The target was a bacterial sugar phosphate isomerase/epimerase, possibly a single domain of the full protein. The site spanned several helices and loops, and mixed charged side chains with exposed aromatic and aliphatic patches.

Target sequence: MPRRSFLAALGAGALGTGALLARNASAAPAARLDRIGLELYAVRKAMKENPEKTLAAIRAIGYTDVELLWSFKNFDRSTAQVKAALKAEGLTATSAHMAPETLLSEWSESLRTAKTLGHQYLVVPSLPSETKRSINAWKIWADRFNAAGEEARRAGIWLAFHNEPDHLRKVEGEIPLDVFLARTELKFVRFQLDVGNMLMGGGDPMDYLNRYKDRIGSFHLKNVVADRSKDTELGAGTFDLRAFLAAVPELAKKPCFVEQEGAADELASAKTNFEYLRGLSF

Starting design, a 92-residue minibinder: MKLYTDKEIKEYLKQIDKLYKKIVKEGKELAKKVKFRSKAHKEDFKVELRLILFYAKTAHKDADYADPGKILSQLKDAYQDLKDLREKYLNS

Predicted starting complex, target first:
Amino acid sequence: MPRRSFLAALGAGALGTGALLARNASAAPAARLDRIGLELYAVRKAMKENPEKTLAAIRAIGYTDVELLWSFKNFDRSTAQVKAALKAEGLTATSAHMAPETLLSEWSESLRTAKTLGHQYLVVPSLPSETKRSINAWKIWADRFNAAGEEARRAGIWLAFHNEPDHLRKVEGEIPLDVFLARTELKFVRFQLDVGNMLMGGGDPMDYLNRYKDRIGSFHLKNVVADRSKDTELGAGTFDLRAFLAAVPELAKKPCFVEQEGAADELASAKTNFEYLRGLSF
Amino acid sequence: MKLYTDKEIKEYLKQIDKLYKKIVKEGKELAKKVKFRSKAHKEDFKVELRLILFYAKTAHKDADYADPGKILSQLKDAYQDLKDLREKYLNS
Repeated sequence: MPRRSFLAALGAGALGTGALLARNASAAPAARLDRIGLELYAVRKAMKENPEKTLAAIRAIGYTDVELLWSFKNFDRSTAQVKAALKAEGLTATSAHMAPETLLSEWSESLRTAKTLGHQYLVVPSLPSETKRSINAWKIWADRFNAAGEEARRAGIWLAFHNEPDHLRKVEGEIPLDVFLARTELKFVRFQLDVGNMLMGGGDPMDYLNRYKDRIGSFHLKNVVADRSKDTELGAGTFDLRAFLAAVPELAKKPCFVEQEGAADELASAKTNFEYLRGLSF
Repeated sequence: MKLYTDKEIKEYLKQIDKLYKKIVKEGKELAKKVKFRSKAHKEDFKVELRLILFYAKTAHKDADYADPGKILSQLKDAYQDLKDLREKYLNS
């Protein structure tokens, strides 16, 4: 005899109507993260030693998506070598981090490389030193992002900006991340929200999710110890990542990349973090 | 990435490590010296110092993977930030 669904229990006030929506005995599956990505910075020591072996280990853990590090020259692999290594393991390089200077020369060639590698996103994680003391420098970079982002859209690529902890530190009385996000255009520039870096900067990831949900394209999933001084495994941190992810509109369409930094055993922590995320239900 | 000789890389990495250790040491010393007016004054200092030290630590962690000239420049910026923090909290 099948168990009654939760929906049947709702029906005291909605009675026959609720009963008419009755389902088969099986409940709908809980919402889960289908694709879980790894930001390769989290395993950079292993990648430096042997990229191909590390990608194999990442796939064996269960990761399906990676974020590449163009600023590390993909750990001394050519575009062709990276593409072959990803294909060998069935990994998708959904995204890559790149230096801000990449926007300033040969941007069309960079976009062609991103297409060759199958990237959905090209992400700049931080801006050059002139932005540490000048809000005007952030505005100039925002304008450059709008121009580069428009070109990226014509190539089917999203340009995005990623937050660091100090992007929340006031410069000339303003929060630079907010200035940048307000000045960049939603149709050209996305936001990669790094949860852990937001926490380390004294910010609230839920506040930024609520304010910027329409432009968030992807996430770095990073958790912190109670005093926000360093990373820890996702399930051991003080921030309720499950509650945060449950609040994300269209989560299934937004890549999530694990990025625990400084783990004593990078691959062991990557496995622990994968298992934590795979175990989440929404 | 700029091309460097092996000698230049070795010299940059030496300077990077030395400057990073100096930032950490002087940051700890500053934290011991400040006389805080209130809990809020202390918390503001702790947040600013944490951000400086996090930025420096990140630059230091990247030294073996990224352009070492850029890494050294980032550490010099962090050290300037630490000097500014010292002036703000000891000379205000």

All structures and outcomes described here were computed, and none was measured experimentally. Each round modified the working design, meaning the best design up to that point. Edits refer to the binder, and three-letter residue names refer to the target unless assigned to the binder.

## Round 1: Y55N

The binder's Tyr55, in helix 2, only grazed Lys132. Introducing Y55N was predicted to raise binding greatly, and the edit was carried forward. The asparagine hydrogen-bonded to Asp166, suggesting that a small polar group suited this spot better than a bulky, underused ring.

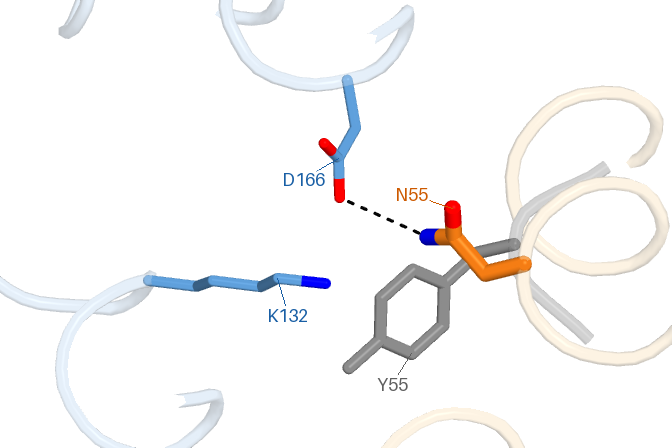
Y55N beside Lys132 and Asp166, with the old side chain in gray, the new one in orange and target residues in blue. Each close-up shows one of several predicted models, with close polar atoms joined by dashes; some don't hold up in repeat predictions, and the text doesn't count them.

## Round 2: V47D/D81Q

The binder's Val47 (helix 2) had no stable contact, while its Asp81 (helix 3) formed a salt bridge with Arg133. In predicted binding, the working design held the advantage over V47D/D81Q. The new aspartate only brushed Arg169, the glutamine found no partner, and salt bridges from binder positions 48 and 84 also disappeared. Lost charge pairing probably contributed, although the edits were not separated.

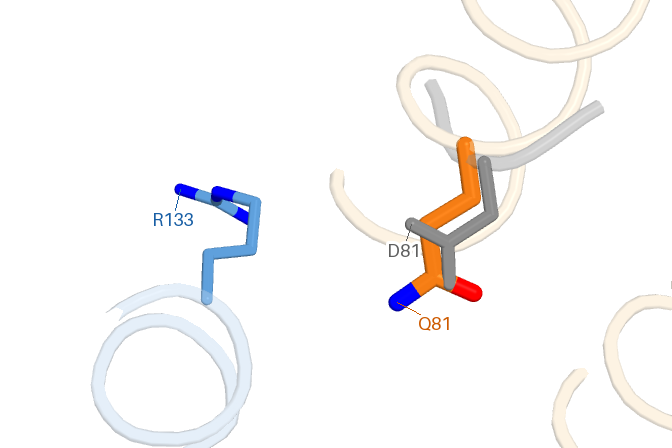
D81Q beside the target's Arg133.

## Round 3: E48D/L51I

In helix 2, the binder's Glu48 paired with Arg169, and its Leu51 rested against Pro165 and Arg169. The model suggested that E48D/L51I left affinity higher than before, and both edits were kept. The aspartate preserved the salt bridge, the isoleucine additionally reached Asp166 and Gly201, and the binder's Arg50 settled against Met200. The β-branched side chain may have fitted this surface more closely, but neither edit was tested alone.

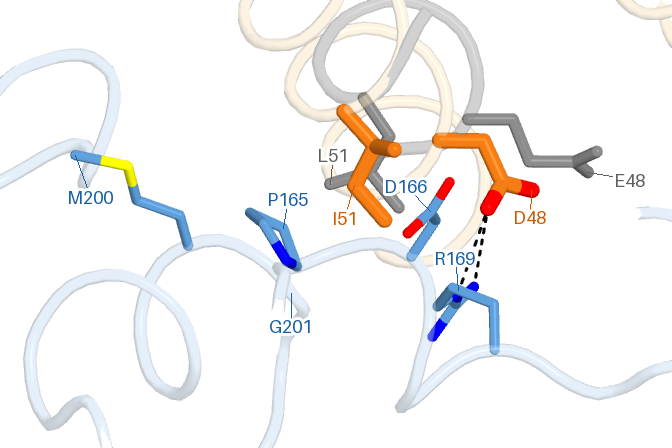
E48D/L51I near the target's Pro165, Asp166, Arg169, Met200 and Gly201.

## Round 4: N55T/D62P/D77P

The binder's Asn55 hydrogen-bonded to Asp166, its Asp62 (helix 2) hydrogen-bonded to Tyr41 and touched Phe72, and its Asp77 (helix 3) skimmed Ser129 and Lys132. Computationally, the variant bound far less favorably than the working design and was discarded. Positions 55 and 62 lost their contacts, and the bridge from binder Lys61 to Glu261 broke. Proline lacks a backbone hydrogen-bond donor, so placing it in two helices plausibly distorted the binding face.

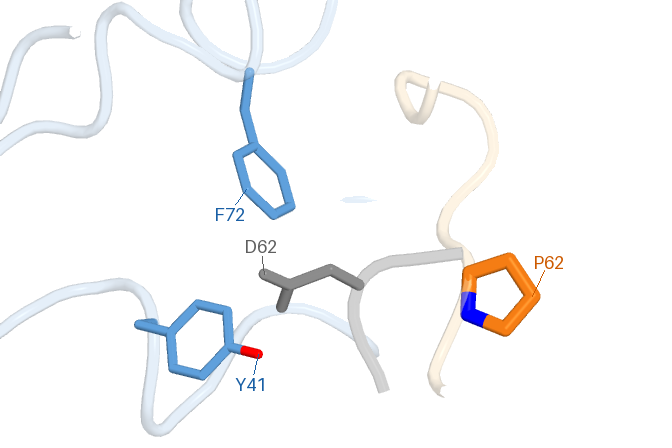
D62P beside the target's Tyr41 and Phe72.

## Round 5: D48S

The binder's Asp48 formed a salt bridge with Arg169. Our model suggested that D48S did not appreciably affect recognition, and the aspartate stayed. Serine hydrogen-bonded to the same arginine, as did the backbone of binder Asp44, which perhaps compensated for the missing charge.

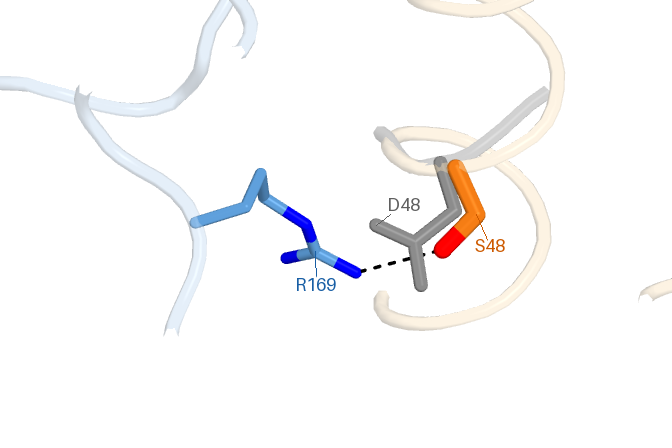
D48S beside the target's Arg169.

## Round 6: D48A/I51L/Y65Q

The binder's Asp48 and Ile51 engaged the patch around Arg169. Its loop residue Tyr65 lay against Arg44, Lys48, Phe72 and Phe75 and hydrogen-bonded to the Lys45 backbone. In the predictions, the triple mutant looked like a large step backward and was dropped. It could not be placed reliably on the target, so no new contacts could be read. Removing a salt bridge and a well-packed ring together may have loosened both ends of the interface.

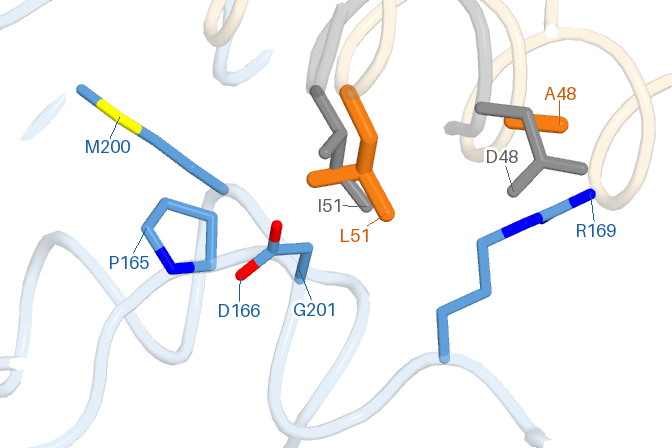
D48A/I51L near the target's Pro165, Asp166, Arg169, Met200 and Gly201.

## Round 7: T58A/D62E

In helix 2, the binder's Thr58 lightly touched Tyr41 and Glu261, while its Asp62 engaged Tyr41 and Phe72. Introducing T58A/D62E was predicted to lower binding, and neither edit was kept. The glutamate retained the Tyr41 hydrogen bond and lay against both rings, while the alanine grazed Tyr41. Binder Asp81 lost a bridge to Lys132, but the local contacts did not explain the decline.

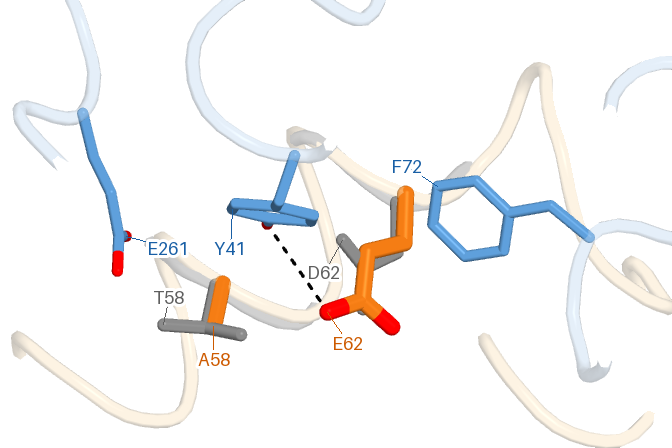
T58A/D62E near the target's Tyr41, Phe72 and Glu261.

## Round 8: F54W/Y65W

The binder's Phe54 (helix 2) covered Pro165 and Met200, and its Tyr65 occupied the patch around Phe72. The computed binding comparison favored the working design over F54W/Y65W. Tryptophan added a Glu164 contact at position 54, but at 65 it lost the Arg44 contact and the Lys45 hydrogen bond. The larger ring probably fitted less well at one or both positions.

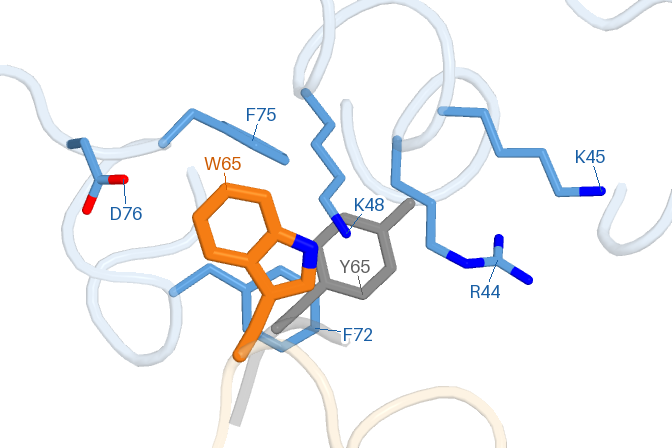
Y65W among the target's Arg44, Lys45, Lys48, Phe72 and Phe75.

## Round 9: D44Q/V47A

The binder's Asp44 (helix 2) paired with Arg169, and its Val47 now lay against Arg169 and Gly201. The model suggested that D44Q/V47A left affinity lower than before, so the pair was set aside. Both new residues scarcely reached Arg169, and binder Arg50 lost its Met200 packing and its hydrogen bond to the Asp227 backbone. The loss of charge, of nonpolar bulk or of both could have been responsible.

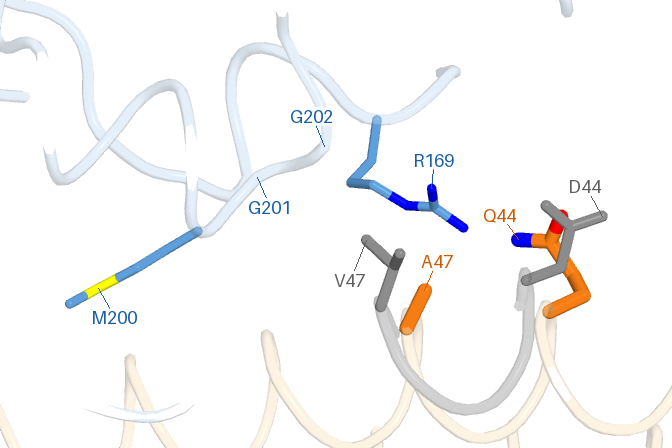
D44Q/V47A near the target's Arg169, Met200, Gly201 and Gly202.

## Round 10: I51K/D81E

The binder's Ile51 contacted Pro165, Asp166, Arg169 and Gly201, and its Asp81 bridged Lys132 and Arg133. Computationally, the variant bound much less favorably than the working design and was rejected. No dependable bound arrangement emerged. A lysine in a snug position beside the positive Arg169 was a plausible cause, although D81E could not be excluded.

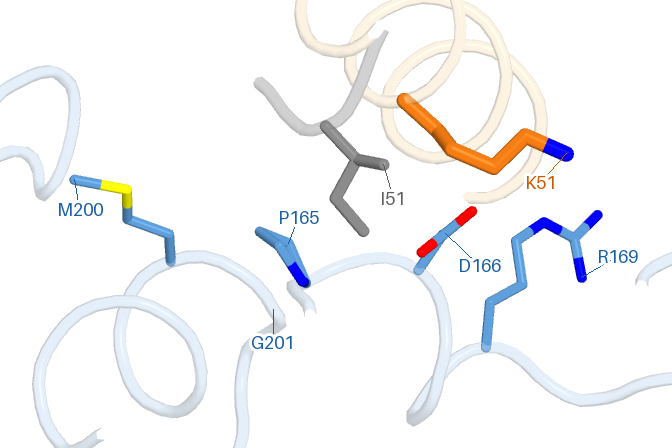
I51K near the target's Pro165, Asp166, Arg169, Met200 and Gly201.

## Round 11: F54L

The binder's Phe54 sat on Pro165 and Met200. Our model suggested that F54L hindered recognition, and phenylalanine was retained. Leucine held only Met200, and the binder also lost the Glu261 bridge from position 61 and the Phe72 contact from position 62. The smaller side chain apparently could not span the patch as the flat ring had.

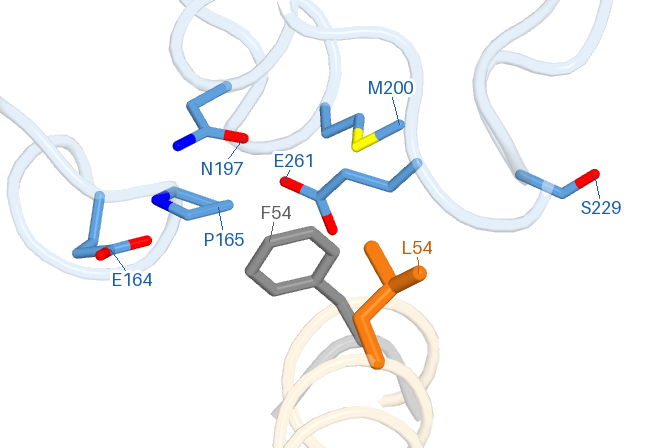
F54L near the target's Pro165, Asn197, Met200 and Glu261.

## Round 12: V47I

The binder's Val47 touched Arg169 and Gly201. In predicted binding, the V47I mutant looked essentially unchanged, and it was not adopted. Isoleucine contacted only Gly201, so its extra carbon seemed to add no useful packing in this setting.

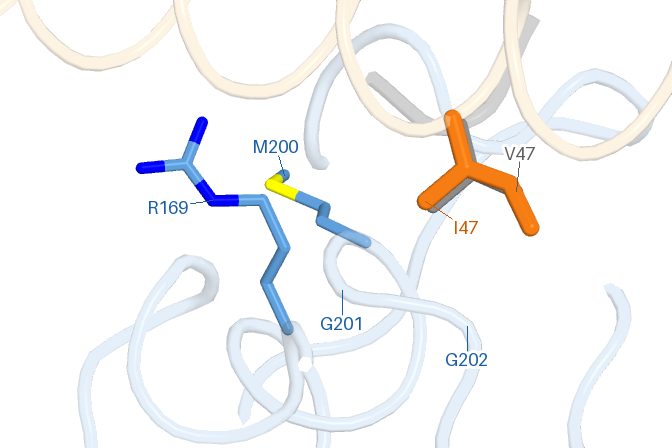
V47I near the target's Arg169, Met200, Gly201 and Gly202.

## Round 13: D64S

The binder's loop residue Asp64 hydrogen-bonded through its backbone to Lys48. Introducing D64S was predicted to leave binding intact, and the working design stood. Serine made the same bond, as expected for a contact that did not involve the binder's side chain.

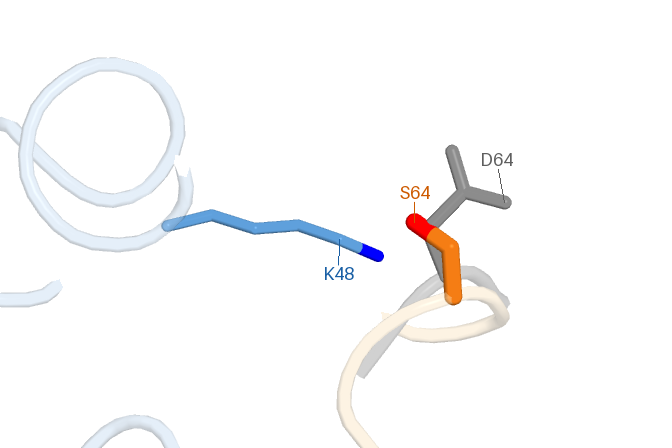
D64S beside the target's Lys48.

## Round 14: V47I/K57R/K61R

Along helix 2, the binder's Val47 touched Arg169 and Gly201, its Lys57 had no persistent partner, and its Lys61 bridged Glu261 while lying near the like-charged Arg44. Against the working design, the predicted binding advantage went to the variant, and all three edits were carried forward.

The isoleucine extended its contacts to Gly202. Binder Arg57 hydrogen-bonded to the Ser229 backbone, and binder Arg61 kept the salt bridge while lying against Arg44 and Glu261. Because V47I alone had been neutral, the reach and broad guanidinium group of one or both arginines probably mattered, possibly together with the isoleucine.

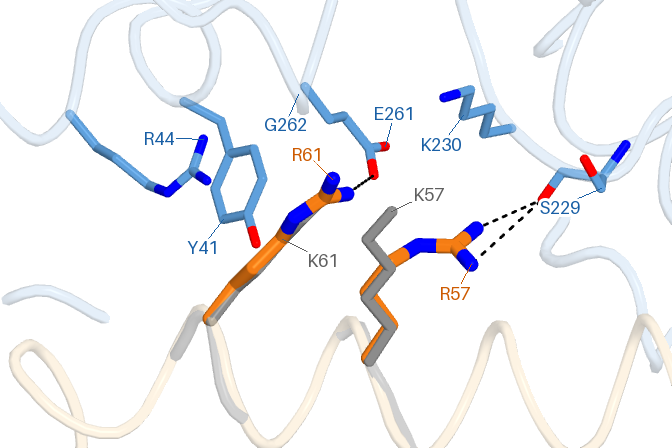
K57R/K61R near the target's Tyr41, Arg44, Ser229 and Glu261.

## Round 15: F54E/Y65M

The binder's Phe54 now covered Pro165, Asn197 and Met200, and its Tyr65 contacted Arg44, Lys48, Phe72 and Phe75. The model suggested that F54E/Y65M left affinity far lower than before, and both rings were retained. The glutamate kept only the Met200 contact and sat near the negative Glu261, while the methionine missed Phe75. Reduced packing and charge repulsion likely acted together.

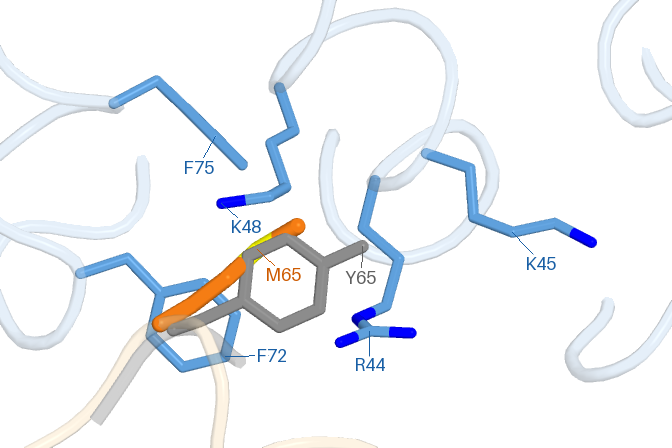
Y65M among the target's Arg44, Lys45, Lys48, Phe72 and Phe75.

## Round 16: D62N

The binder's Asp62 hydrogen-bonded to Tyr41 and leaned on Phe72. Computationally, the D62N binder bound comparably to the working design and did not replace it. Asparagine preserved both contacts and added packing against Tyr41, suggesting that hydrogen bonding and size mattered more here than charge.

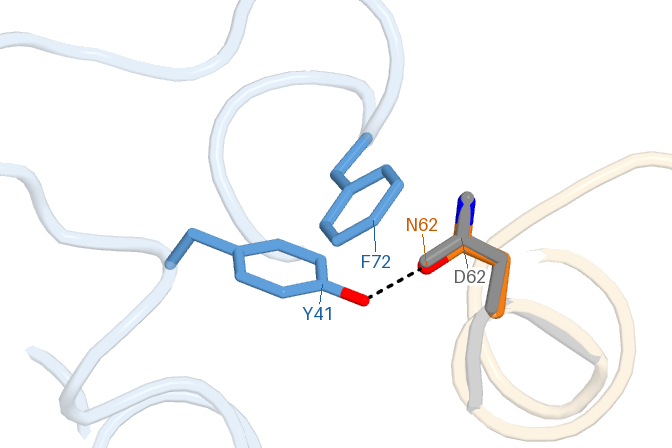
D62N beside the target's Tyr41 and Phe72.

## Final design and target preferences

The best design came from round 14 and carried V47I/E48D/L51I/Y55N/K57R/K61R. It was predicted to bind far better than the starting design, with a confidently modelled interface.

Final sequence: MKLYTDKEIKEYLKQIDKLYKKIVKEGKELAKKVKFRSKAHKEDFKIDLRIILFNARTAHRDADYADPGKILSQLKDAYQDLKDLREKYLNS

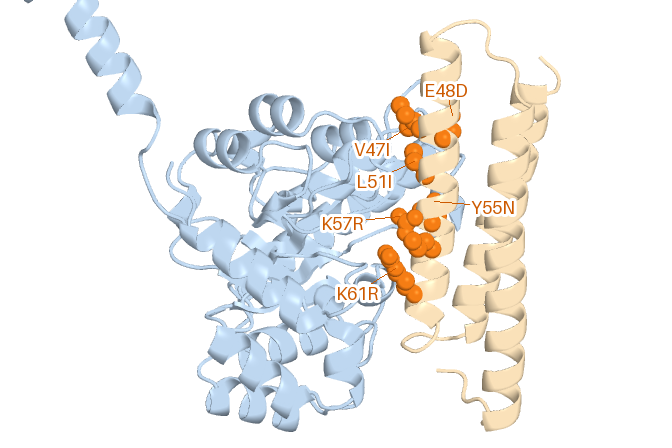
The final complex, with the target in pale blue, the binder in pale orange and side chains that differ from the start as orange spheres.

The predictions favored an interface carried by binder helix 2 and the following loop. Its packing came from phenylalanine at 54 over Pro165 and Met200, tyrosine at 65 against Phe72 and Phe75, and isoleucine at 51 with valine or isoleucine at 47 beside Arg169 and Gly201. Of these preferences, the one for phenylalanine had the most direct support.

Among polar residues, asparagine at 55, facing Asp166, gave the clearest predicted gain. The favored design also placed acids at 44 and 48 toward Arg169, aspartates at 81 and 84 toward the Lys132–Arg133 patch, and arginines at 57 and 61 toward Ser229 and Glu261. Position 62 accepted aspartate or asparagine opposite Tyr41, and serine was tolerated at 48 and 64.

The predictions disfavored leucine at 54. On the less direct evidence of combined edits, they also argued against prolines in the helices, charges at packing positions 47, 51 and 54, replacement of the tyrosine at 65, and removal of the acids at 44 and 81.